# An antibody Fv against a metagenomic SET domain protein

The target is a SET domain-containing protein found in metagenomic sequences. The antibody meets it across a patch of strands and loops, with a short acidic helix at one edge.

Target sequence: MSILVPQNIDDIICNSVYTKETENGHAVFANHDIKKGDLIERGLARIVPLDGHDCQYCFTWSEDRTKWALCSGYATFYNTSKNANTVMNRDFEKYTFEIYAKTDISKHTELTHTYRSLGWRKCFSELDKTL

Starting Fv: VH: EVQLVESGGGLVQPGGSLRLSCAASGFTLSNIFMHWVRQAPGKGLEWVAYINSRIDLDSYADSVKGRFTISADTSKNTAYLQMNSLRAEDTAVYYCARSTSIGGYYFAYWGQGTLVTVSS VL: DIQMTQSPSSLSASVGDRVTITCRASQSIKRYLAWYQQKPGKAPKLLIYSASNLQSGVPSRFSGSRSGTDFTLTISSLQPEDFATYYCQQYYIIRRGFTFGQGTKVEIK

In silico complex, binder last:
């Protein structure tokens, strides 16, 4: 597998967010006001050779959900929500991702994803029941 | 080869409506950002809106928010701009343009443009 | 919003001249700047992206540079086909939406 290396400074963008420690671990927050449709993060993904069912930090990296990847930046630290305010766009062929605002987001608002495999993966089965 | 062809421009009265189309070929709309950019006669370029159908996301310039709606029909590989409550300041050539799904919001591909004139 | 101010708004030059157009951002946009050429009645054509990267098929007489929030498009030896209007565009999508400069018209003497 080829090693993915950033070619340009804008291949990785992650300065619109910050983390804050909570009782349930770290959460990710907006560092400034973000308008709907704005890019929040851009980064690289690396395929991992393990079963992502047991890895809470992995993202599915194929349409049939048989491949898994770890993403750069803050992507793994976003908490999940039924009414998530962000969406991830993944390029499975180039091993890149982008995270966009689904709504207008005020500075200091928590940023959240819908984890697509939440109810499907064994390590998320208890969390899925609480959502 | 990538091609974008706009259609649907014309003369319309203030307060009227018009729907523009952008037919795409050489690529599939489902995993890209399609944009509308307009240019008033003798003036500069102004971004209007974008859509990405794969992630169900759209965005609008403040000047058109609430009056314009961008949409796409992936089965026809065509993007649309529905323009309602048109004003004289909406008079422009409307271009569709493409950016990649990896967030290059600069535009290597443009259509030829379609003229919209809003006049009494 | 990020404002992009181009200068000059127009200029006249002779074939063979070195032409410089500047674009200033009202705040940092890092390298997220593109340059376009537009001829009358035609769609814009991308020349430069990421401040200094030359788009494929664009002649090497075109170049772009950055110093802080100041960006420069240079045509090293102006040709007759370079008569056009030039626009800068920021795409610092983390902070703001898309913004074009007001344009610079280059006229051949």
């Amino acid at each position: 597998m080829s090693i993915l290396v950033p070619q340009n400074i804008d291949d990785i963008i992650c300065n619109s967010v910050y983390t804050k420690e909570t009782e349930n671990g770290h959460a990710v927050f907006a560092n400034h006001d973000i308008k709907k449709g704005d890019l929040i993060e851009r980064g690289l993904a690396r395929i991992v050779p393990l079963d992502g069912h047991d890895c809470q930090y992995c993202f599915t990296w194929s349409e049939d959900r048989t491949k898994w990847a770890l993403c750069s930046g803050y992507a793994t630290f976003y908490n999940t929500s039924k009414n998530a305010n962000t969406v991830m766009n993944r390029d499975f062929e180039k091993y890149t991702f982008e995270i966009y605002a689904k709504t207008d987001i005020s500075k200091h608002t928590e940023l959240t994803h819908t984890y697509r495999s939440l109810g499907w993966r064994k390590c998320f089965s208890e969390l899925d029941k609480t959502l | 080869e990538v091609q974008l062809v706009e259609s649907g421009g014309g003369l319309v009265q203030p307060g009227g409506s018009l729907r523009l189309s952008c037919a795409a070929s050489g690529f599939t709309l489902s995993n890209i950002f399609m944009h509308w950019v307009r240019q008033a006669p003798g003036k500069g370029l102004e971004w209007v809106a974008y859509i990405n159908s794969r992630i169900d996301l759209d965005s609008y310039a403040d000047s058109v928010k609430g009056r314009f709606t961008i949409s796409a029909d992936t089965s026809k590989n065509t993007a649309y701009l529905q323009m309602n409550s048109l004003r004289a300041e909406d008079t422009a050539v409307y271009y569709c343009a493409r950016s990649t799904s990896i967030g290059g919001y600069y535009f290597a591909y443009w259509g030829q443009g379609t003229l919209v004139t809003v006049s009494s | 919003d990020i404002q992009m101010t181009q200068s000059p708004s127009s200029l006249s030059a002779s074939v063979g001249d070195r032409v410089t157009i500047t674009c200033r951002a009202s705040q940092s946009i890092k390298r997220y700047l593109a340059w376009y050429q537009q001829k009358p009645g035609k769609a814009p054509k991308l020349l430069i992206y990421s401040a200094s990267n030359l788009q494929s098929g664009v002649p090497s007489r075109f170049s772009g540079s950055r110093s802080g929030t100041d960006f420069t498009l240079t045509i090293s030896s102006l040709q007759p086909e370079d008569f056009a209007t030039y626009y800068c565009q920021q795409y610092y999508i983390i902070r703001r939406g898309f913004t074009f400069g007001q344009g610079t018209k280059v006229e051949i003497k």

All structures and binding effects here are computed predictions, not measurements. Numbering runs sequentially along each chain. Antibody residues are labelled heavy or light, and unlabelled residues belong to the target. Each design is compared with its parent, the best design up to that point.

At the start, heavy CDR-H2 lies across Lys36, Gly37, Val87, Asn89 and Tyr100, while CDR-H3 reaches Asp91, Glu98 and the neighbourhood of Leu39. The light chain faces Asp10, Ile13 and Leu39.

## CDR-H2 and the surface around Tyr100

The first design combines heavy Leu57Lys with light Ile94Phe. Heavy Leu57 rests against Lys36, Gly37 and Tyr100, whereas light Ile94 only grazes the surface around Ile13 and Leu39. Predicted affinity is far lower, and the antibody can no longer be placed with confidence. A positive charge beside Lys36 may be unwelcome, although the bulkier phenylalanine could also be responsible.

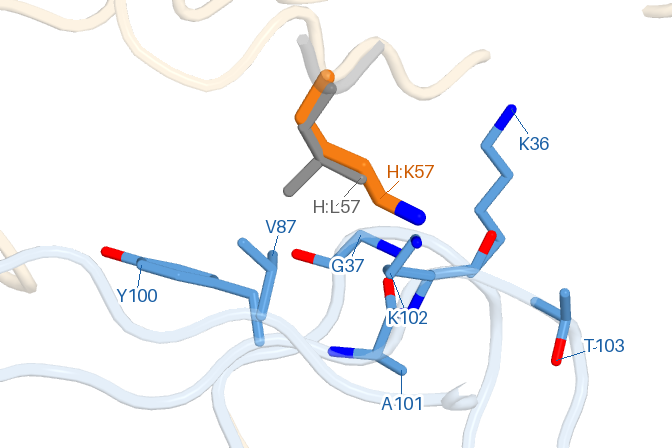
Heavy Leu57Lys near Lys36, Gly37 and Tyr100, with the old side chain in gray, the new one in orange and target residues in blue. These views use one predicted model apiece and draw its polar contacts as dashes; some don't hold up in repeat predictions, and the text doesn't count them.

Heavy Ile55Val and heavy Ser59Leu come next. The isoleucine contacts Val87, Asn89 and Tyr100, and the serine hydrogen-bonds to the Lys36 backbone. This design ranks far worse, with no reliable binding geometry. Valine offers less nonpolar surface and leucine cannot make the serine's bond, so either loss might matter.

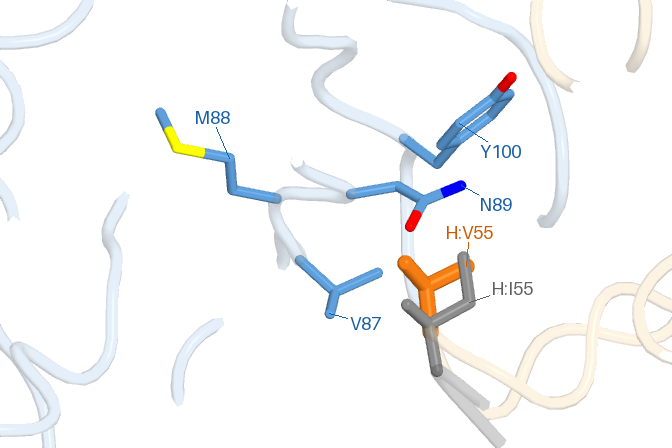
Heavy Ile55Val beside Val87, Asn89 and Tyr100.

## The CDR3 loops and CDR-L1

Heavy Tyr105Trp replaces a ring lying against Leu39 and Tyr100, and light Arg95Tyr replaces a side chain that just brushes Asp38. The pair is predicted to improve binding and becomes the parent. The tryptophan keeps the Tyr100 contact but not the one with Leu39, and the new tyrosine has no consistent partner. Elsewhere, light Arg31 gains a contact with Asn8 and a salt bridge to Asp11, while heavy Arg54 moves near the like-charged Arg90. The benefit may come from a small resettling of the whole Fv, and neither change can be credited alone.

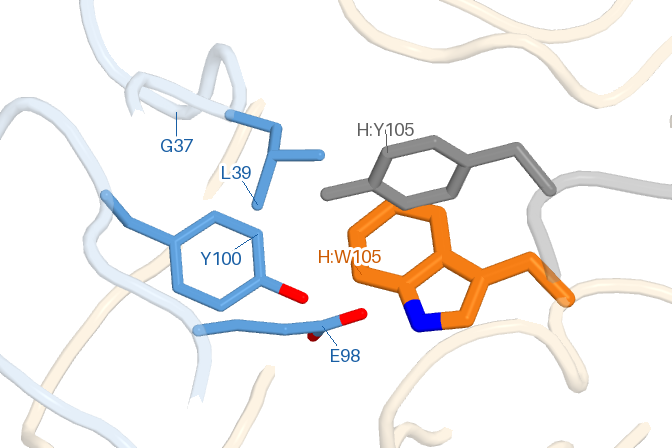
Heavy Tyr105Trp with Leu39, Glu98 and Tyr100.

In this parent, heavy Ile102 sits against Thr96, Phe97 and Glu98. Light Tyr32 lies on Asp10 and Ile13, hydrogen-bonding to the Asp10 backbone and to Arg42. With heavy Ile102Met and light Tyr32Ser, the antibody is predicted to bind worse. Methionine keeps the isoleucine's partners, but serine hardly reaches Asp10, and light Arg31 loses Asn8 and Asp11. The missing tyrosine ring is the likelier cause.

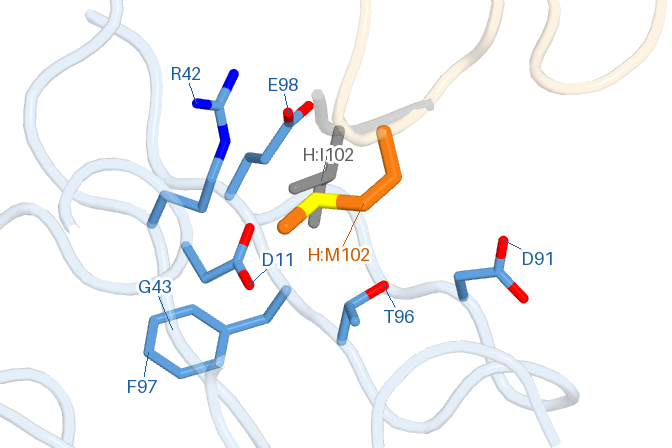
Heavy Ile102Met among Thr96, Phe97 and Glu98.

Light Arg31Glu and light Tyr32Asp alter that same tyrosine and the arginine that touches Asn8 and Asp10 and pairs with Asp11. Predicted affinity is much lower. Neither new residue holds a contact, and the losses spread to light Lys30, light Ile93 and the hydrogen bond from heavy Gly103 to Glu98. Carboxylates facing Asp10 and Asp11 are probably repelled by them.

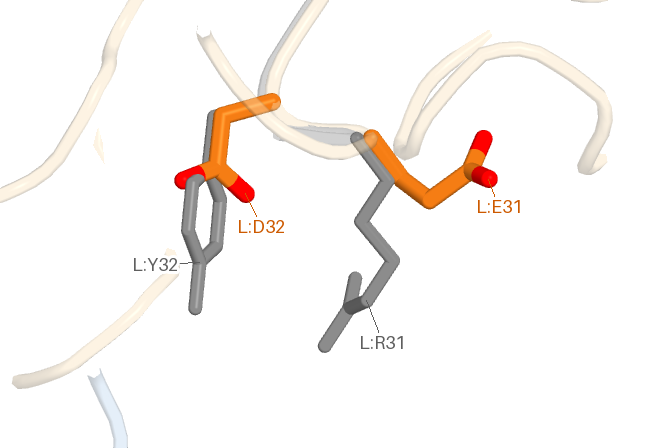
A close view of light Arg31Glu and light Tyr32Asp.

## The strand at Asn89 and the surface at Ile13

Heavy Asn31Ser changes a residue at the fringe of Asn89 and Arg90, and heavy Ile55His changes one nestled against Val87 and Asn89. Together they are predicted to impair binding severely, leaving the complex poorly defined. A polar ring may fit badly where isoleucine covered Val87, though the serine's part is unknown.

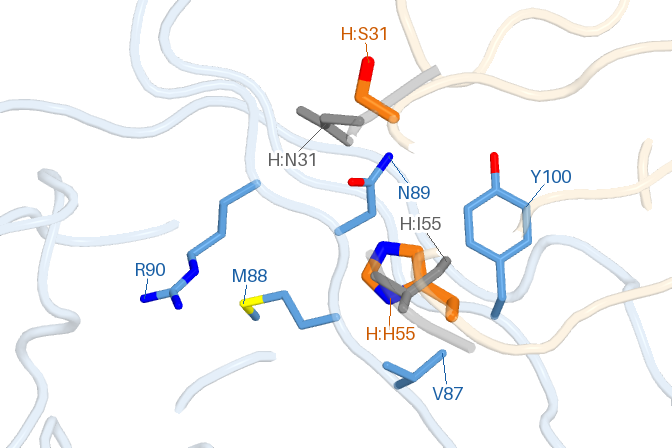
Heavy Ile55His and heavy Asn31Ser near Val87, Asn89 and Arg90.

Light Lys30Arg and light Ile94Leu are conservative swaps of residues touching Asp10 and Ile13, respectively. The design ranks worse. The arginine makes only a glancing contact with Ile9, and the leucine sits loosely near Ile13 and Leu39. Heavy Asn31 gains a hydrogen bond to Asn89, but light Arg31 loses Asn8 and Asp11. Shape seems to matter here even when charge and hydrophobicity are preserved.

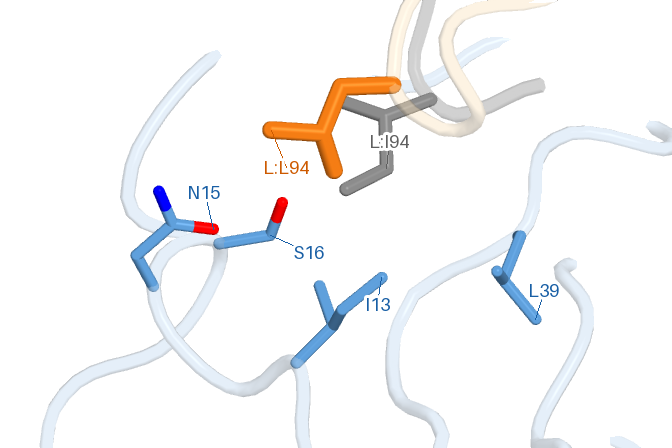
Light Ile94Leu near Ile13, Asn15, Ser16 and Leu39.

## The heavy chain from Lys36 to Glu98

The next design carries heavy Asn31His, heavy Tyr50Phe and heavy Ser59Gly. The tyrosine hydrogen-bonds to the Gly37 backbone, while in this parent the asparagine only skims Asn89 and Arg90, and the serine Lys36 and Gly37. The design is predicted to bind far worse, and its placement is uncertain. Removing the tyrosine hydroxyl is a plausible cause, but the changes cannot be separated.

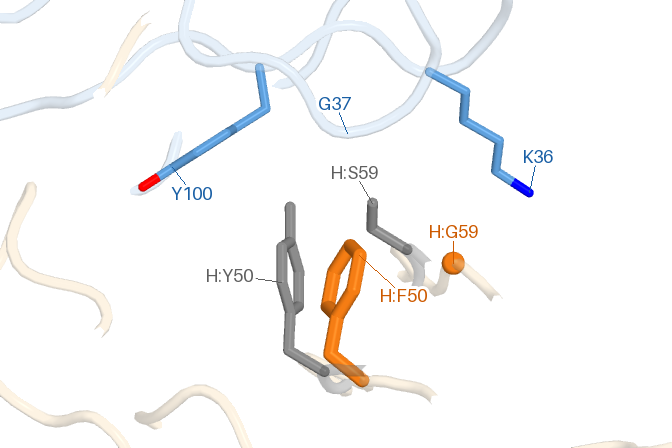
Heavy Tyr50Phe and heavy Ser59Gly beside Lys36, Gly37 and Tyr100.

Heavy Leu57Phe enlarges the residue against Lys36, Gly37 and Tyr100, and heavy Gly103His adds a side chain where the backbone bonds to Glu98. The result ranks far worse and yields no dependable complex. Crowding at either position could account for it.

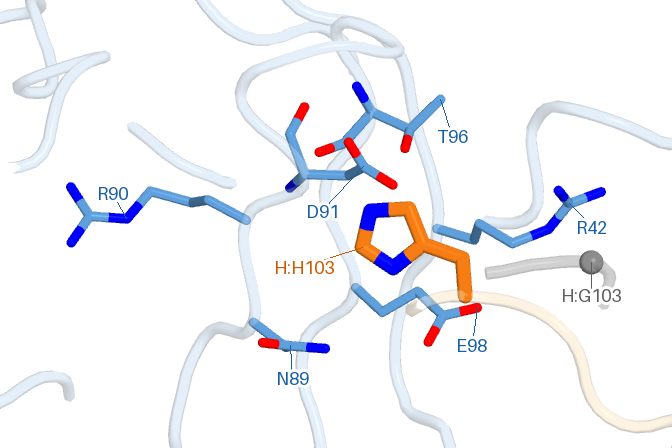
Heavy Gly103His near Asn89, Asp91 and Glu98.

Heavy Ile55Tyr, heavy Asp58Glu and heavy Ile102Leu arrive together. The old residues supply the contact with Val87 and Asn89, a salt bridge to Lys36, and the contact with Thr96 through Glu98, in that order. Predicted affinity is far lower, with no trustworthy new contacts to inspect. Tyrosine is the largest departure in shape, although a longer acid might also misplace the salt bridge.

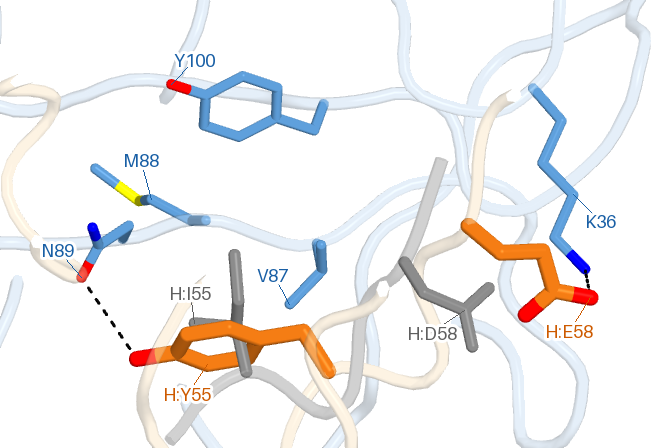
Heavy Ile55Tyr and heavy Asp58Glu with Lys36, Val87 and Asn89.

Heavy Ile55Glu tests the partner of Val87 and Asn89 by itself. It is predicted to impair binding greatly, and the docking becomes unreliable. Burying a charge against Val87 would be costly. Since the designs with valine, histidine and tyrosine also fare badly, albeit with other changes, this spot probably wants isoleucine's size as well as its nonpolar character.

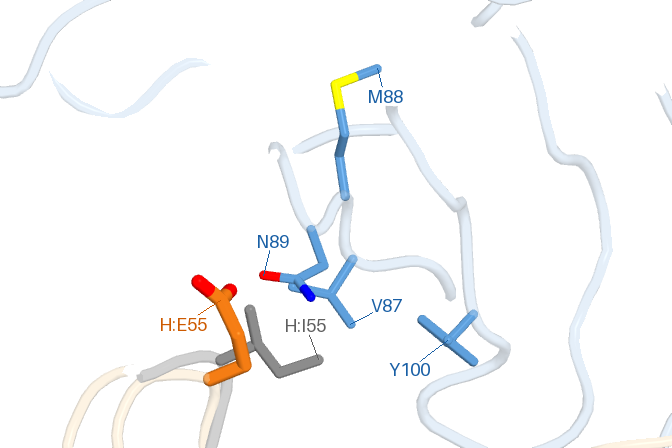
Heavy Ile55Glu facing Val87, Asn89 and Tyr100.

Heavy Tyr50Thr, also alone, shortens the residue that bonds to the Gly37 backbone. The antibody is predicted to bind much worse and finds no well-defined position. Threonine has a hydroxyl without the reach, and the earlier phenylalanine has the ring without the hydroxyl, which suggests that both features are needed.

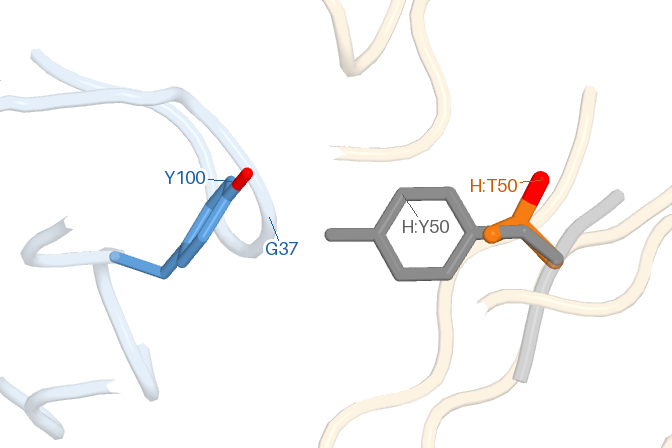
Heavy Tyr50Thr near Gly37 and Tyr100.

## CDR-H3 and the light chain loops

Heavy Ser101Pro, at a residue just within reach of Asp91, is paired with light Tyr32Trp, at the ring that engages Asp10, Ile13 and Arg42. This design ranks far worse, and its structure is too uncertain to interpret. Tryptophan lacks the tyrosine hydroxyl, and proline may distort CDR-H3.

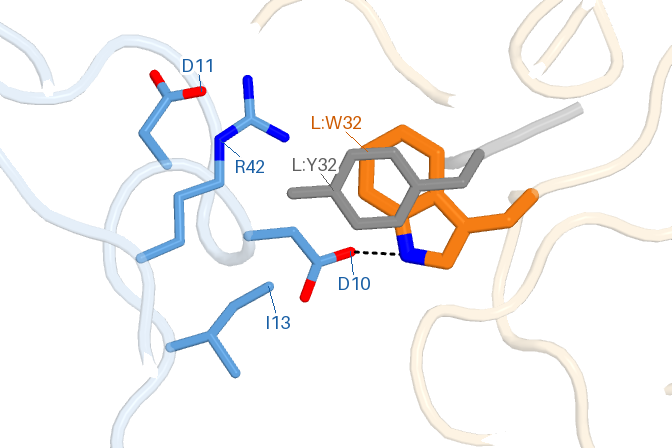
Light Tyr32Trp with Asp10, Asp11, Ile13 and Arg42.

Heavy Trp105His puts a smaller ring where tryptophan leans on Tyr100. Predicted affinity is higher, and this becomes the parent. Histidine hydrogen-bonds to Tyr100, while contacts from heavy Ile102 to Glu98 and from light Ile93 to Tyr100 disappear. A well-placed polar bond appears to be worth more here than a broad aromatic surface.

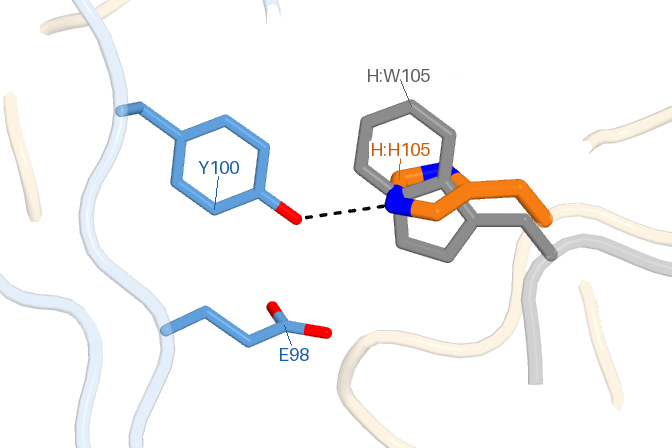
Heavy Trp105His beside Glu98 and Tyr100.

Heavy Ile102Val joins light Ile93Gly and light Arg96Gly. The heavy isoleucine now only brushes Asn89 and Asp91, the light isoleucine rests on Leu39, and the arginine presses against the like-charged Lys35. The design is predicted to bind better, and all three changes are kept. Valine settles against Asp91, light Gly93 forms a main-chain hydrogen bond with the Leu39 backbone, and the backbone of light Gly96 bonds to Asp38. Light Asp1 also gains a salt bridge to Lys35. Removing side chains probably relieves repulsion and lets CDR-L3 approach, although no change is tested separately.

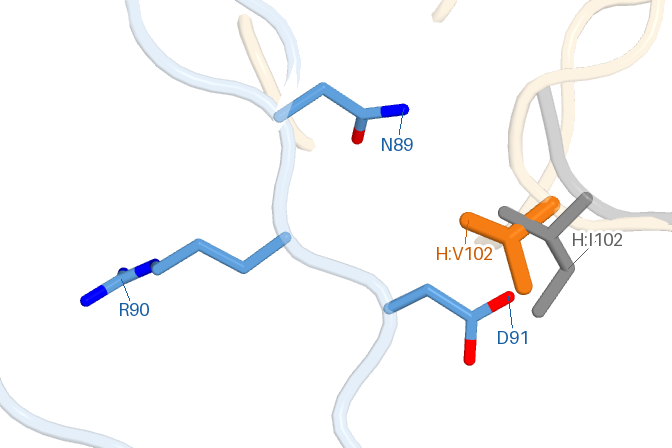
Heavy Ile102Val near Asn89, Arg90 and Asp91.

## The interface as a whole

This last design is the best overall. It ranks far better than the start and has a confidently modelled interface. It carries heavy Ile102Val and Tyr105His, with light Ile93Gly, Arg95Tyr and Arg96Gly.

Final Fv: VH: EVQLVESGGGLVQPGGSLRLSCAASGFTLSNIFMHWVRQAPGKGLEWVAYINSRIDLDSYADSVKGRFTISADTSKNTAYLQMNSLRAEDTAVYYCARSTSVGGHYFAYWGQGTLVTVSS VL: DIQMTQSPSSLSASVGDRVTITCRASQSIKRYLAWYQQKPGKAPKLLIYSASNLQSGVPSRFSGSRSGTDFTLTISSLQPEDFATYYCQQYYGIYGGFTFGQGTKVEIK

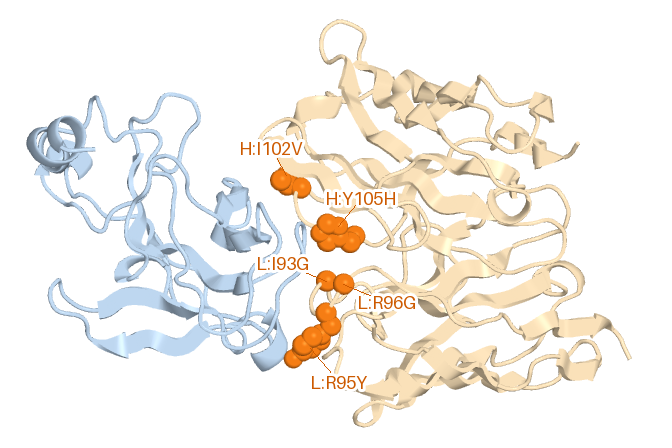
The final complex, with the target in pale blue, the antibody in pale orange and side chains that differ from the start as orange spheres.

On the heavy chain, the predictions favor keeping CDR-H2 intact. Heavy Tyr50 reaches the Gly37 backbone and heavy Ile55 covers Val87 and Asn89, and these have the most direct support. Heavy Asp58 and Ser59 hold Lys36 by its charge and its backbone. Tyr100 is best served by nonpolar heavy Phe33 and Leu57, together with a hydrogen bond from heavy His105.

On the light chain, they favor basic residues facing Asp10 and Asp11, supplied by light Lys30, Arg31 and Arg66, with light Tyr32 bonding to the Asp10 backbone and covering Ile13. Glycines at light 93 and 96 suit a close backbone approach to Leu39 and Asp38, and light Tyr95 ends up against His32. Lys35 takes acidic partners, light Asp1 and heavy Asp62.

The predictions argue against acids facing the acidic helix, a charge at heavy 55 and a short side chain at heavy 50. Less certainly, since the evidence comes from combined changes, they also disfavor positive charge beside Lys35 or Lys36, added bulk at heavy 57 or 103, and any of the tested replacements for light Tyr32.